# Reading a minibinder interface on a Streptomyces DUF6193 protein

Target sequence: MESIEEEAGSADESVAAKWADVLSCDPDLIDRAVPRTAYSHLSLRQFYPMVGHGVLFLRRSTRWPYARDVATAYPLFKGGYRVFRDSDRTELGEVDTVEEAYALIAAHLPDDCGRPSR

Starting binder sequence: MIEDLRYENLDDGDLRSIRLRYRLNGRSYYTYLNYPPEADRPTAGNVSYYSQDEDPSHSVQEEVVDEFLRRLQ

Predicted structure:
Amino acid sequence: MESIEEEAGSADESVAAKWADVLSCDPDLIDRAVPRTAYSHLSLRQFYPMVGHGVLFLRRSTRWPYARDVATAYPLFKGGYRVFRDSDRTELGEVDTVEEAYALIAAHLPDDCGRPSR
Amino acid sequence: MIEDLRYENLDDGDLRSIRLRYRLNGRSYYTYLNYPPEADRPTAGNVSYYSQDEDPSHSVQEEVVDEFLRRLQ
């Protein structure tokens, strides 16, 4: 059972544990370069990572329903990523590399997103 | 219009995933859906969808996804 109460240590521990799982997950599930690159951004480490069919989703909460206002890098068969924010159906761009994708995502976070004082 | 719409549940990590297969103007396409495992079914409010191909656009994919969700009801 995950805790999302204001006990900062417990919520932070849940997110940290989830990142550990995702960073070491089966490479057939997702290209590990994806979560590794996302994790290289300090502003993204605070979000709860979830993996679904080759895609890394970053959530501002550990319980459903999810806000979906952190954009997602969707992989393209040709290579590269289409970066899309589901909450307002905004395509932020199409980029060639995972590094570009997560730079774009990190640059378009909501202003109040990721503040530890929550 | 949307022809031959079929679906397949996929085994995936943290989310439930579905692959849609369909045809538009004689061409075959795929759209993937992900939705939370806590939900009983996919809905317009809980799905994220994408294609690995450049086509169709997100708006066209939305039409396909909406049709799929209508058929589930």
């Amino acid at each position: 059972m995950e805790s999302i109460e204001e006990e900062a240590g417990s919520a932070d521990e849940s997110v940290a544990a989830k990142w550990a799982d995702v960073l070491s997950c089966d490479p057939d599930l997702i290209d590990r370069a994806v979560p590794r690159t996302a994790y290289s951004h300090l502003s993204l480490r605070q979000f709860y990572p979830m993996v679904g069919h080759g895609v890394l989703f970053l959530r501002r909460s550990t319980r459903w329903p999810y806000a979906r206002d952190v954009a997602t890098a969707y992989p393209l068969f040709k290579g590269g990523y289409r970066v899309f924010r589901d909450s307002d159906r905004t395509e932020l761009g199409e980029v060639d590399t995972v590094e570009e994708a997560y730079a774009l995502i990190a640059a378009h976070l909501p202003d109040d997103c990721g503040r530890p004082s929550r | 219009m949307i022809e031959d719409l079929r679906y397949e549940n996929l085994d995936d990590g943290d989310l439930r995933s579905i692959r849609l297969r369909y045809r538009l103007n004689g061409r075959s396409y795929y759209t993937y859906l992900n939705y939370p495992p806590e939900a009983d079914r996919p809905t317009a409010g809980n799905v994220s969808y994408y294609s690995q191909d450049e086509d169709p656009s997100h708006s066209v994919q939305e039409e396909v996804v909406d049709e799929f969700l209508r058929r589930l009801q």

The target was a DUF6193 family natural product biosynthesis protein from an unclassified Streptomyces, possibly just one domain of it. The 73-residue minibinder sat against the target's Met50–Phe57 stretch, including the His53 loop, and reached aromatics such as Trp64, Tyr74 and Phe84, with Lys18, Arg68 and Arg89 nearby.

Every structure and outcome here reflects a computed prediction, and nothing was measured at the bench. Each design was built on and compared with the current lead, initially the starting binder.

## 1. Asp12Tyr and Tyr32Gln

Binder Asp12 hydrogen-bonded to target His53, and both it and Tyr32 packed against that residue. The pair of swaps was expected to hurt badly, leaving no reliable pose. Disturbing His53 from two sides may have been too much.

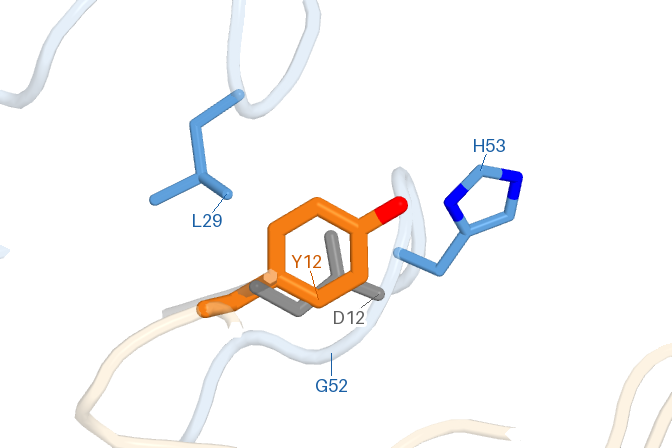
Asp12Tyr overlaid on the earlier pose near target Leu29 and His53, with the old side chain gray, the new one orange and target residues blue. The close-ups each come from a single predicted structure, whose polar contacts are dashed; the text counts only contacts that most of the models share.

## 2. Leu15Phe and Pro56Leu

Binder Leu15 lay against target Met50, Gly52 and Phe57 and paired backbones with Val51, while Pro56 had no steady partner. This design outperformed in silico and became the current lead.

Phe15 added packing with target Val51 but lost the backbone bond. Leu56 made a backbone hydrogen bond to target Arg82, and binder Glu54 lost its salt bridge to target Lys78. Fuller hydrophobic coverage or a loop freed from proline could explain the gain.

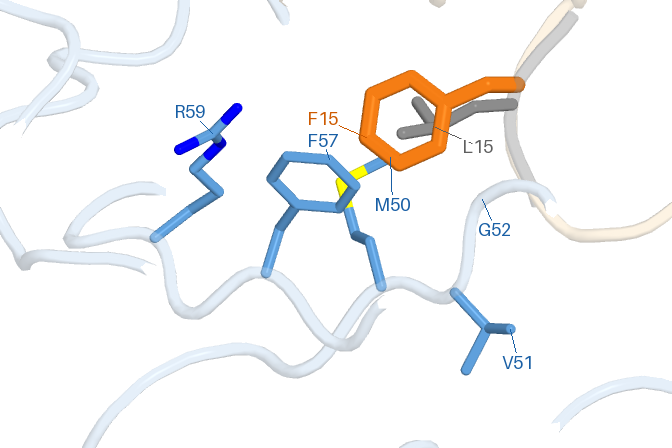
Leu15Phe beside target Met50, Val51, Gly52 and Phe57.

## 3. Glu54Trp and Glu62Asp

Binder Glu54 touched target Leu76 and Lys78 and made a backbone bond to Arg82; Glu62 packed and salt-bridged with target Arg89. Together the swaps were expected to reduce affinity. Trp54 lost Leu76, and the shorter Asp62 kept only the salt bridge, so thinner packing was a plausible cause.

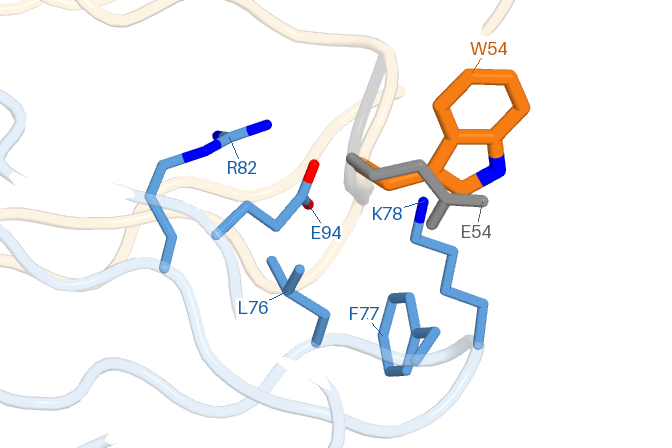
Glu54Trp among target Leu76, Lys78 and Arg82.

## 4. Phe15Trp, Asn46Arg and Gln52Ser

Binder Phe15 covered the target's Met50–Phe57 patch, Asn46 rested on target Trp64, and Gln52 lay along target Leu76 and Phe77, pairing backbones with the latter. The design underperformed by a wide margin in silico and had no dependable pose. Tryptophan may have crowded the patch, or arginine may have been repelled by target Arg68.

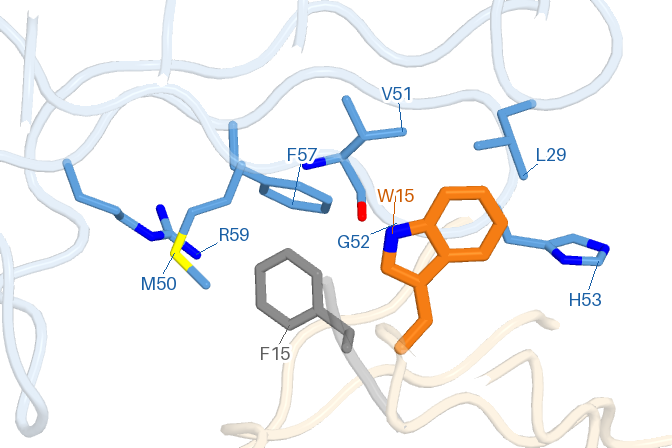
Phe15Trp overlaid on the earlier pose near target Met50, Val51 and Phe57.

## 5. Asp14Pro, Tyr50Arg and Gln52Leu

Binder Asp14 salt-bridged to target Lys18 and paired backbones with Val51. Tyr50 bonded to the target His53 backbone and packed on Val55 and Tyr74, while Gln52 held target Phe77. A large drop in affinity was expected, and no convincing complex emerged. Proline lacks a backbone NH and arginine brings charge to a hydrophobic spot, so either could have been responsible.

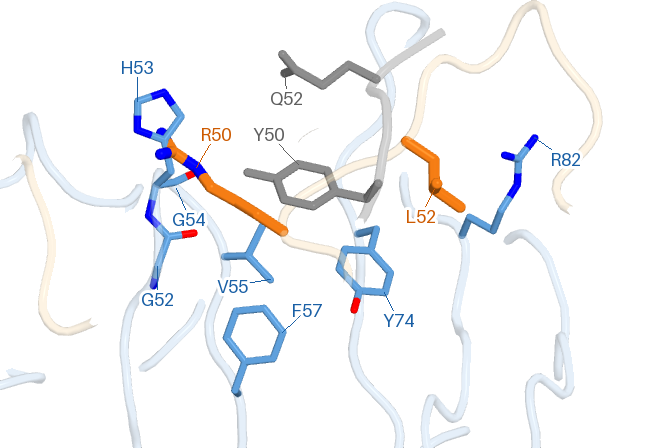
Tyr50Arg and Gln52Leu overlaid on the earlier pose near target His53, Val55 and Tyr74.

## 6. Gly13Leu and Tyr30Trp

Binder Gly13 grazed target Leu29 and Val51, and Tyr30 leaned on target Phe77. These swaps were expected to make little difference and were not kept. Leu13 packed against both its neighbours while Trp30 lost steady contact, perhaps an even trade.

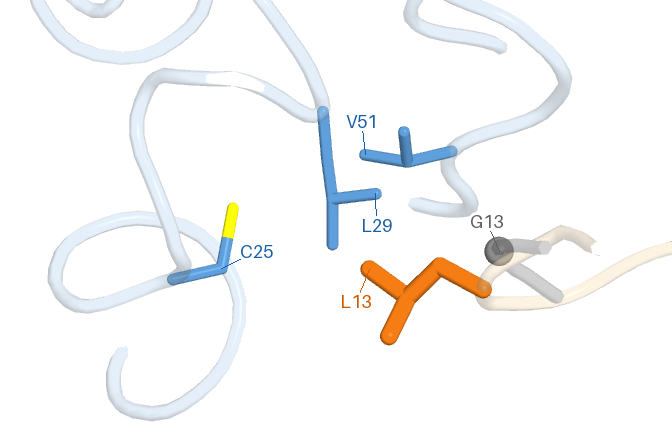
Gly13Leu next to target Cys25, Leu29 and Val51.

## 7. Asp14Gly, Asn34Gln and Gln52Ile

Binder Asp14 engaged target Lys18 and Val51, Asn34 bonded to the target Gly52 backbone, and Gln52 lay against target Leu76 and Phe77. In silico, this combination underperformed severely, with its placement uncertain. Glycine removed the charge facing Lys18, and the longer Gln34 may have overshot its partner.

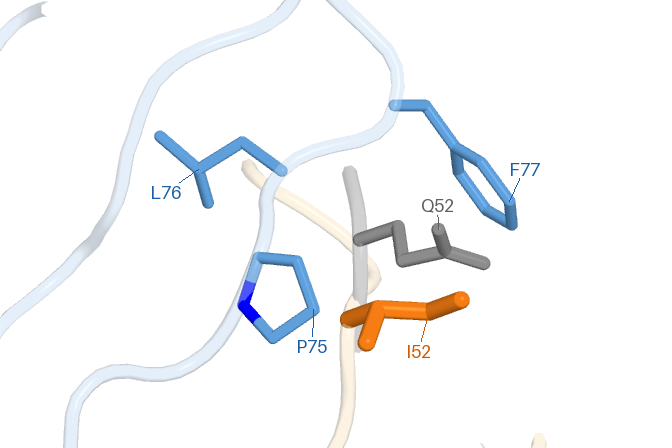
Gln52Ile beside target Pro75, Leu76 and Phe77.

## 8. Arg19Ser, Glu38Arg and Leu56Ile

Binder Arg19 brushed target His53, Glu38 packed on target Trp64 and bonded to Tyr66, and Leu56 made its backbone bond to target Arg82. The swaps were expected to hurt greatly, and the pose was unresolved. Charge reversal near an arginine-rich surface was one suspect; a β-branched residue in the loop at 56 was another.

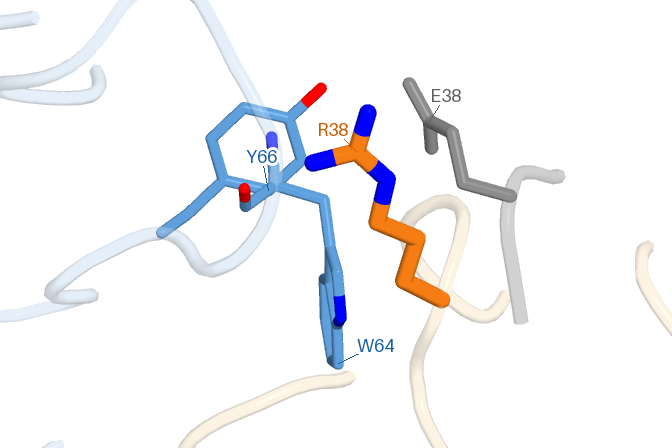
Glu38Arg overlaid on the earlier pose by target Trp64 and Tyr66.

## 9. Asp12His, Gly45Tyr and Glu54Trp

Binder Asp12 touched target Leu29 and bonded to His53, Gly45 made a backbone bond to target Arg68, and Glu54 contacted target Leu76, Lys78 and Arg82. Affinity was expected to fall. His12 bonded to the His53 backbone, but Tyr45 gave up the Arg68 bond and Trp54 again lost Leu76. Those losses probably outweighed the new contact.

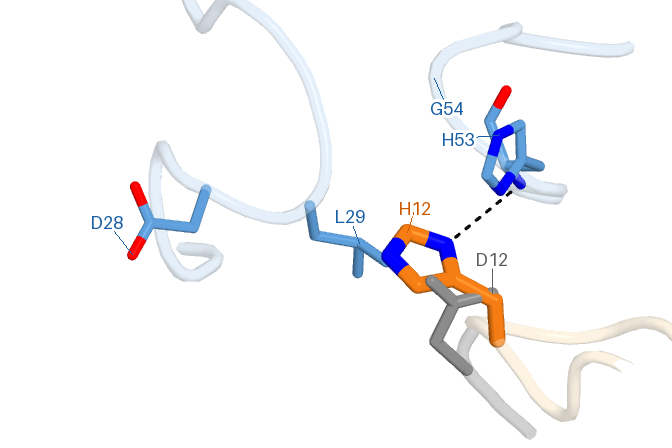
Asp12His near target Asp28, Leu29 and His53.

## 10. Gly45Glu and Asp53Tyr

Binder Gly45 held target Arg68 through its backbone, while Asp53 only skimmed target Phe77 and Arg82. The design ran about level with the current lead in silico and was set aside. Glu45 preserved the bond and Tyr53 packed on Phe77. That gain may have been offset as binder Glu38 left target Trp64 and Tyr66, and binder Ser48 lost its bond to target Asp86.

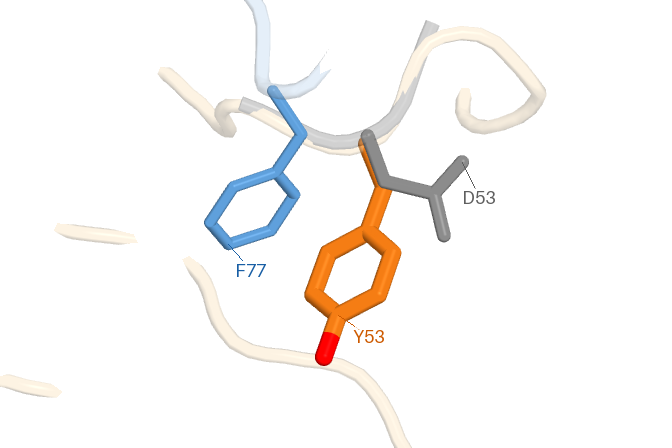
Asp53Tyr beside target Phe77.

## 11. Asp14Glu and Tyr32Phe

Binder Asp14 contacted target Lys18, Met50 and Val51, and Tyr32 packed on target His53. No real change in affinity was expected, so the current lead stayed. Glu14 kept the salt bridge without the backbone pairing, and Phe32 made only faint contact with His53. Retaining an acid and a ring apparently sufficed.

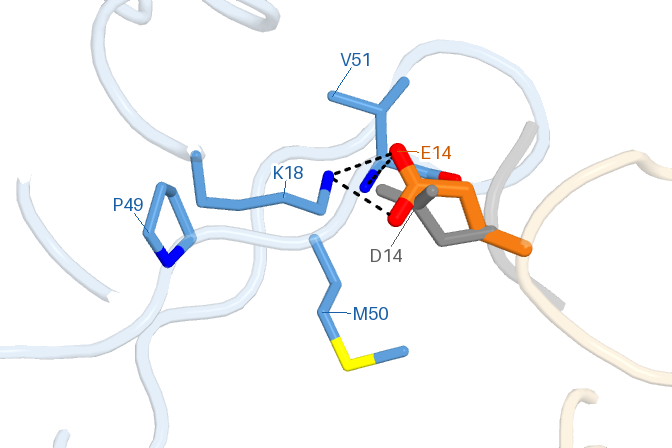
Asp14Glu with target Lys18, Met50 and Val51.

## 12. Glu38Ala, Glu54Gln and Leu56Val

Binder Glu38 met target Trp64 and Tyr66, Glu54 lay by target Lys78, and both Glu54 and Leu56 made backbone bonds to target Arg82. This set underperformed heavily in silico and gave no trustworthy pose. Removing two acids facing a basic surface may have mattered, as might another β-branched residue at 56.

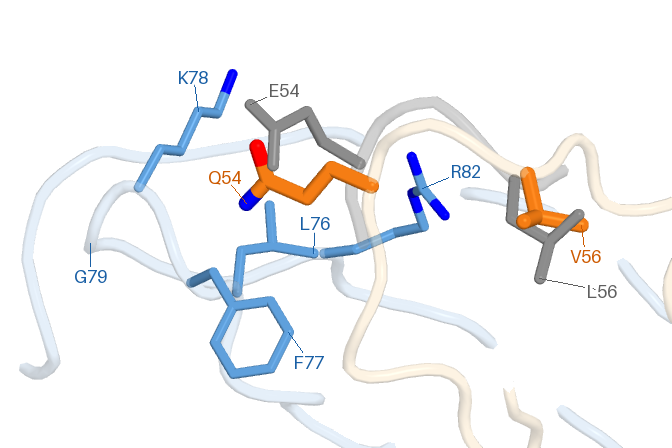
Glu54Gln and Leu56Val overlaid on the earlier pose near target Leu76, Lys78 and Arg82.

## 13. Pro36Glu and Tyr50Leu

Binder Pro36 sat on target Trp64 and Tyr66, while Tyr50 combined packing on target Val55 and Tyr74 with a bond to the His53 backbone. The swaps were expected to hurt. Glu36 gained a salt bridge to target Arg59, and Leu50 kept the packing but lost the bond. The missing hydroxyl, or the loss of proline's rigidity, may have cost more than the bridge returned.

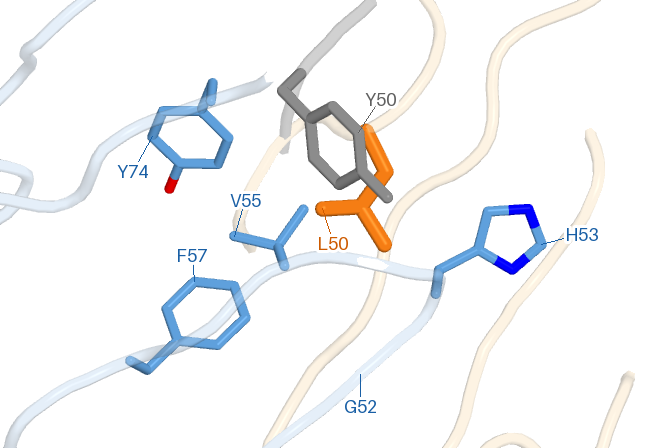
Tyr50Leu among target His53, Val55 and Tyr74.

## 14. Phe15Val, Val47Glu and Ser57Tyr

Binder Phe15 covered target Met50 and Phe57, Val47 made a backbone bond to target Arg68, and Ser57 scarcely reached target Arg82. Expected affinity dropped sharply, and no credible pose remained. Valine may have underfilled the hydrophobic patch, though the other swaps could have contributed.

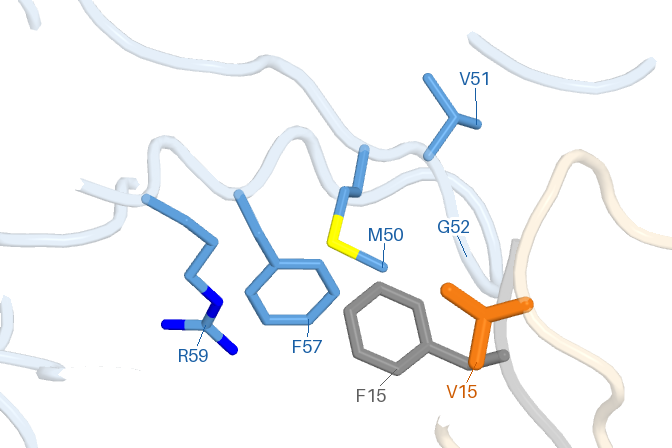
Phe15Val facing target Met50, Val51 and Phe57.

## 15. Asn34Arg, Glu38Gln and Ala44Val

Binder Asn34 fitted against target Gly52, Glu38 met target Trp64 and Tyr66, and Ala44 lightly touched target Arg68 and Arg89. The design badly underperformed in silico, without a settled pose. Arginine may have been too long for the space by Gly52, and the added net positive charge probably suited this site poorly.

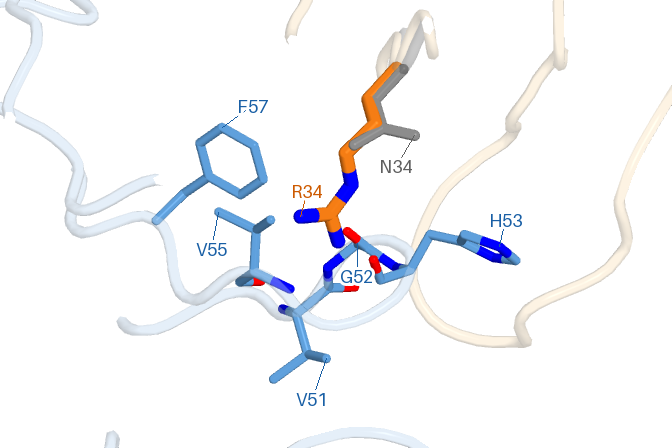
Asn34Arg overlaid on the earlier pose near target Gly52, His53 and Phe57.

## 16. Tyr32Phe, Ala44Ile and Asp53Glu

Binder Tyr32 rested on target His53, Ala44 grazed target Arg68 and Arg89, and Asp53 brushed target Phe77 and Arg82. These swaps were expected to hurt a great deal, and the complex could not be placed reliably. Since design 11 tolerated Phe32, suspicion fell on the others, particularly a second branched residue at 44.

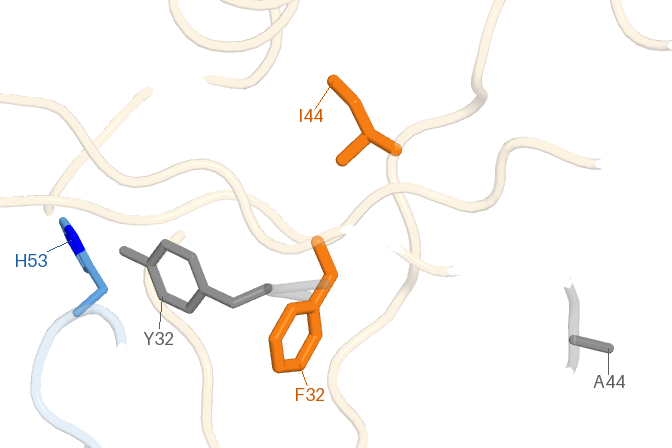
Tyr32Phe and Ala44Ile, with target His53 drawn.

## 17. Phe15Leu, His58Trp and Glu63Arg

Binder Phe15 packed on the target's Met50–Phe57 patch, His58 touched target Phe84, and Glu63 had no steady contact. The combination was expected to enhance affinity and became the current lead.

Leu15 recovered its backbone pairing with target Val51, Trp58 spanned target Tyr74 and Phe84, and Arg63 stayed clear. Binder Ser17 and Asn34 also gained bonds to the target His53 backbone. The larger ring at 58 plausibly contributed, though it was never tested alone. The result also suggested that Phe15 had not been essential to the earlier gain.

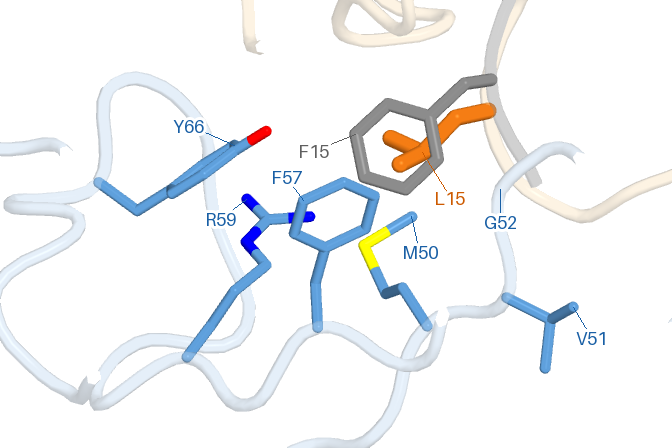
Phe15Leu against target Met50, Val51, Gly52 and Phe57.

## 18. Asp12Asn, Leu15Ala and Glu54Tyr

Binder Asp12 touched target Leu29 and bonded to His53, Leu15 packed on target Met50, Gly52 and Phe57, and Glu54 contacted target Lys78 and Arg82. This design underperformed in silico. Asn12 lost the hydrogen bond, Tyr54 kept the old contacts, and Ala15 retained only its backbone pairing with target Val51. The emptied hydrophobic patch seemed the likeliest cause.

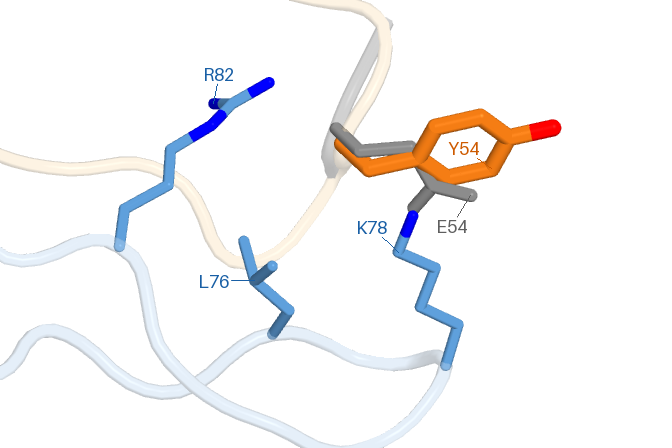
Glu54Tyr near target Leu76, Lys78 and Arg82.

## 19. Asp12Ser, Thr43Ser and Asn46Glu

Binder Asp12 contacted target Leu29 and His53, Thr43 had no steady partner, and Asn46 only skimmed target Trp64 and Arg68. The swaps were expected to help, making this the current lead.

Glu46 both packed on and hydrogen-bonded to target Trp64, perhaps using its extra reach. Ser43 stayed free, and Ser12 retained just a light touch on target Leu29, so the Asp12 bond to His53 was evidently dispensable.

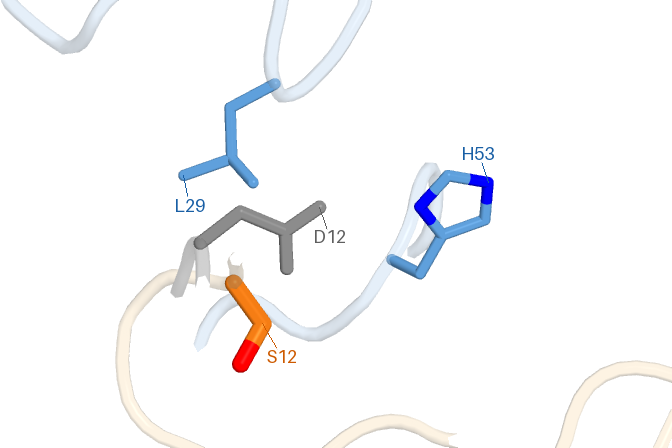
Asp12Ser near target Leu29 and His53.

## The final binder and what this target wants

Design 19 was the overall best and far outperformed the start in silico, with a confidently predicted interface. It carried Asp12Ser, Thr43Ser, Asn46Glu, Pro56Leu, His58Trp and Glu63Arg, with position 15 back at leucine.

Final binder sequence: MIEDLRYENLDSGDLRSIRLRYRLNGRSYYTYLNYPPEADRPSAGEVSYYSQDEDLSWSVQERVVDEFLRRLQ

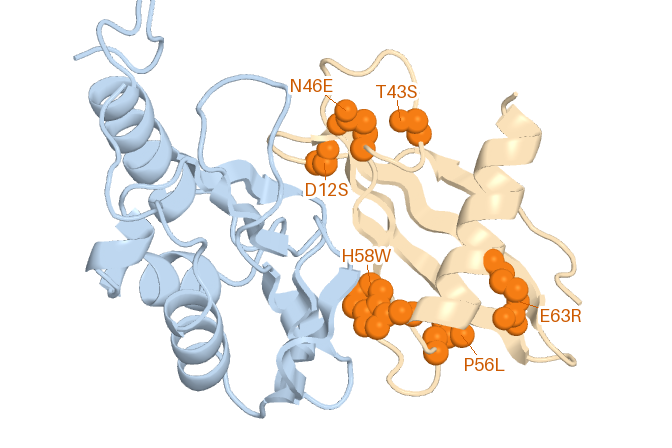
The whole final complex, with the target pale blue, the binder pale orange and side chains that differ from the start as orange spheres.

Because swaps always came in groups, preferences at single positions remained inferences. The predictions favored leucine or phenylalanine at binder position 15 to cover target Met50 and Phe57, beside an acid at 14 for target Lys18. Around the target's His53 loop they favored a ring at 32, a compact asparagine at 34, and Tyr50 for both packing and hydrogen bonding. Binder Trp58 suited target Tyr74 and Phe84, while Pro36, Glu38 and Glu46 suited the Trp64 region. Binder Gln52, Glu54 and Leu56 held the target's edge from Leu76 to Arg82, largely through backbone bonds.

The predictions disfavored designs with very small or oversized residues at binder position 15, aromatics at 12 or 54, β-branched residues at 44 or 56, or replacements for Glu38 or Gln52. Every design that put arginine at a contacting position also fared poorly, consistent with a target that prefers hydrophobic packing edged with acids and backbone hydrogen bonds.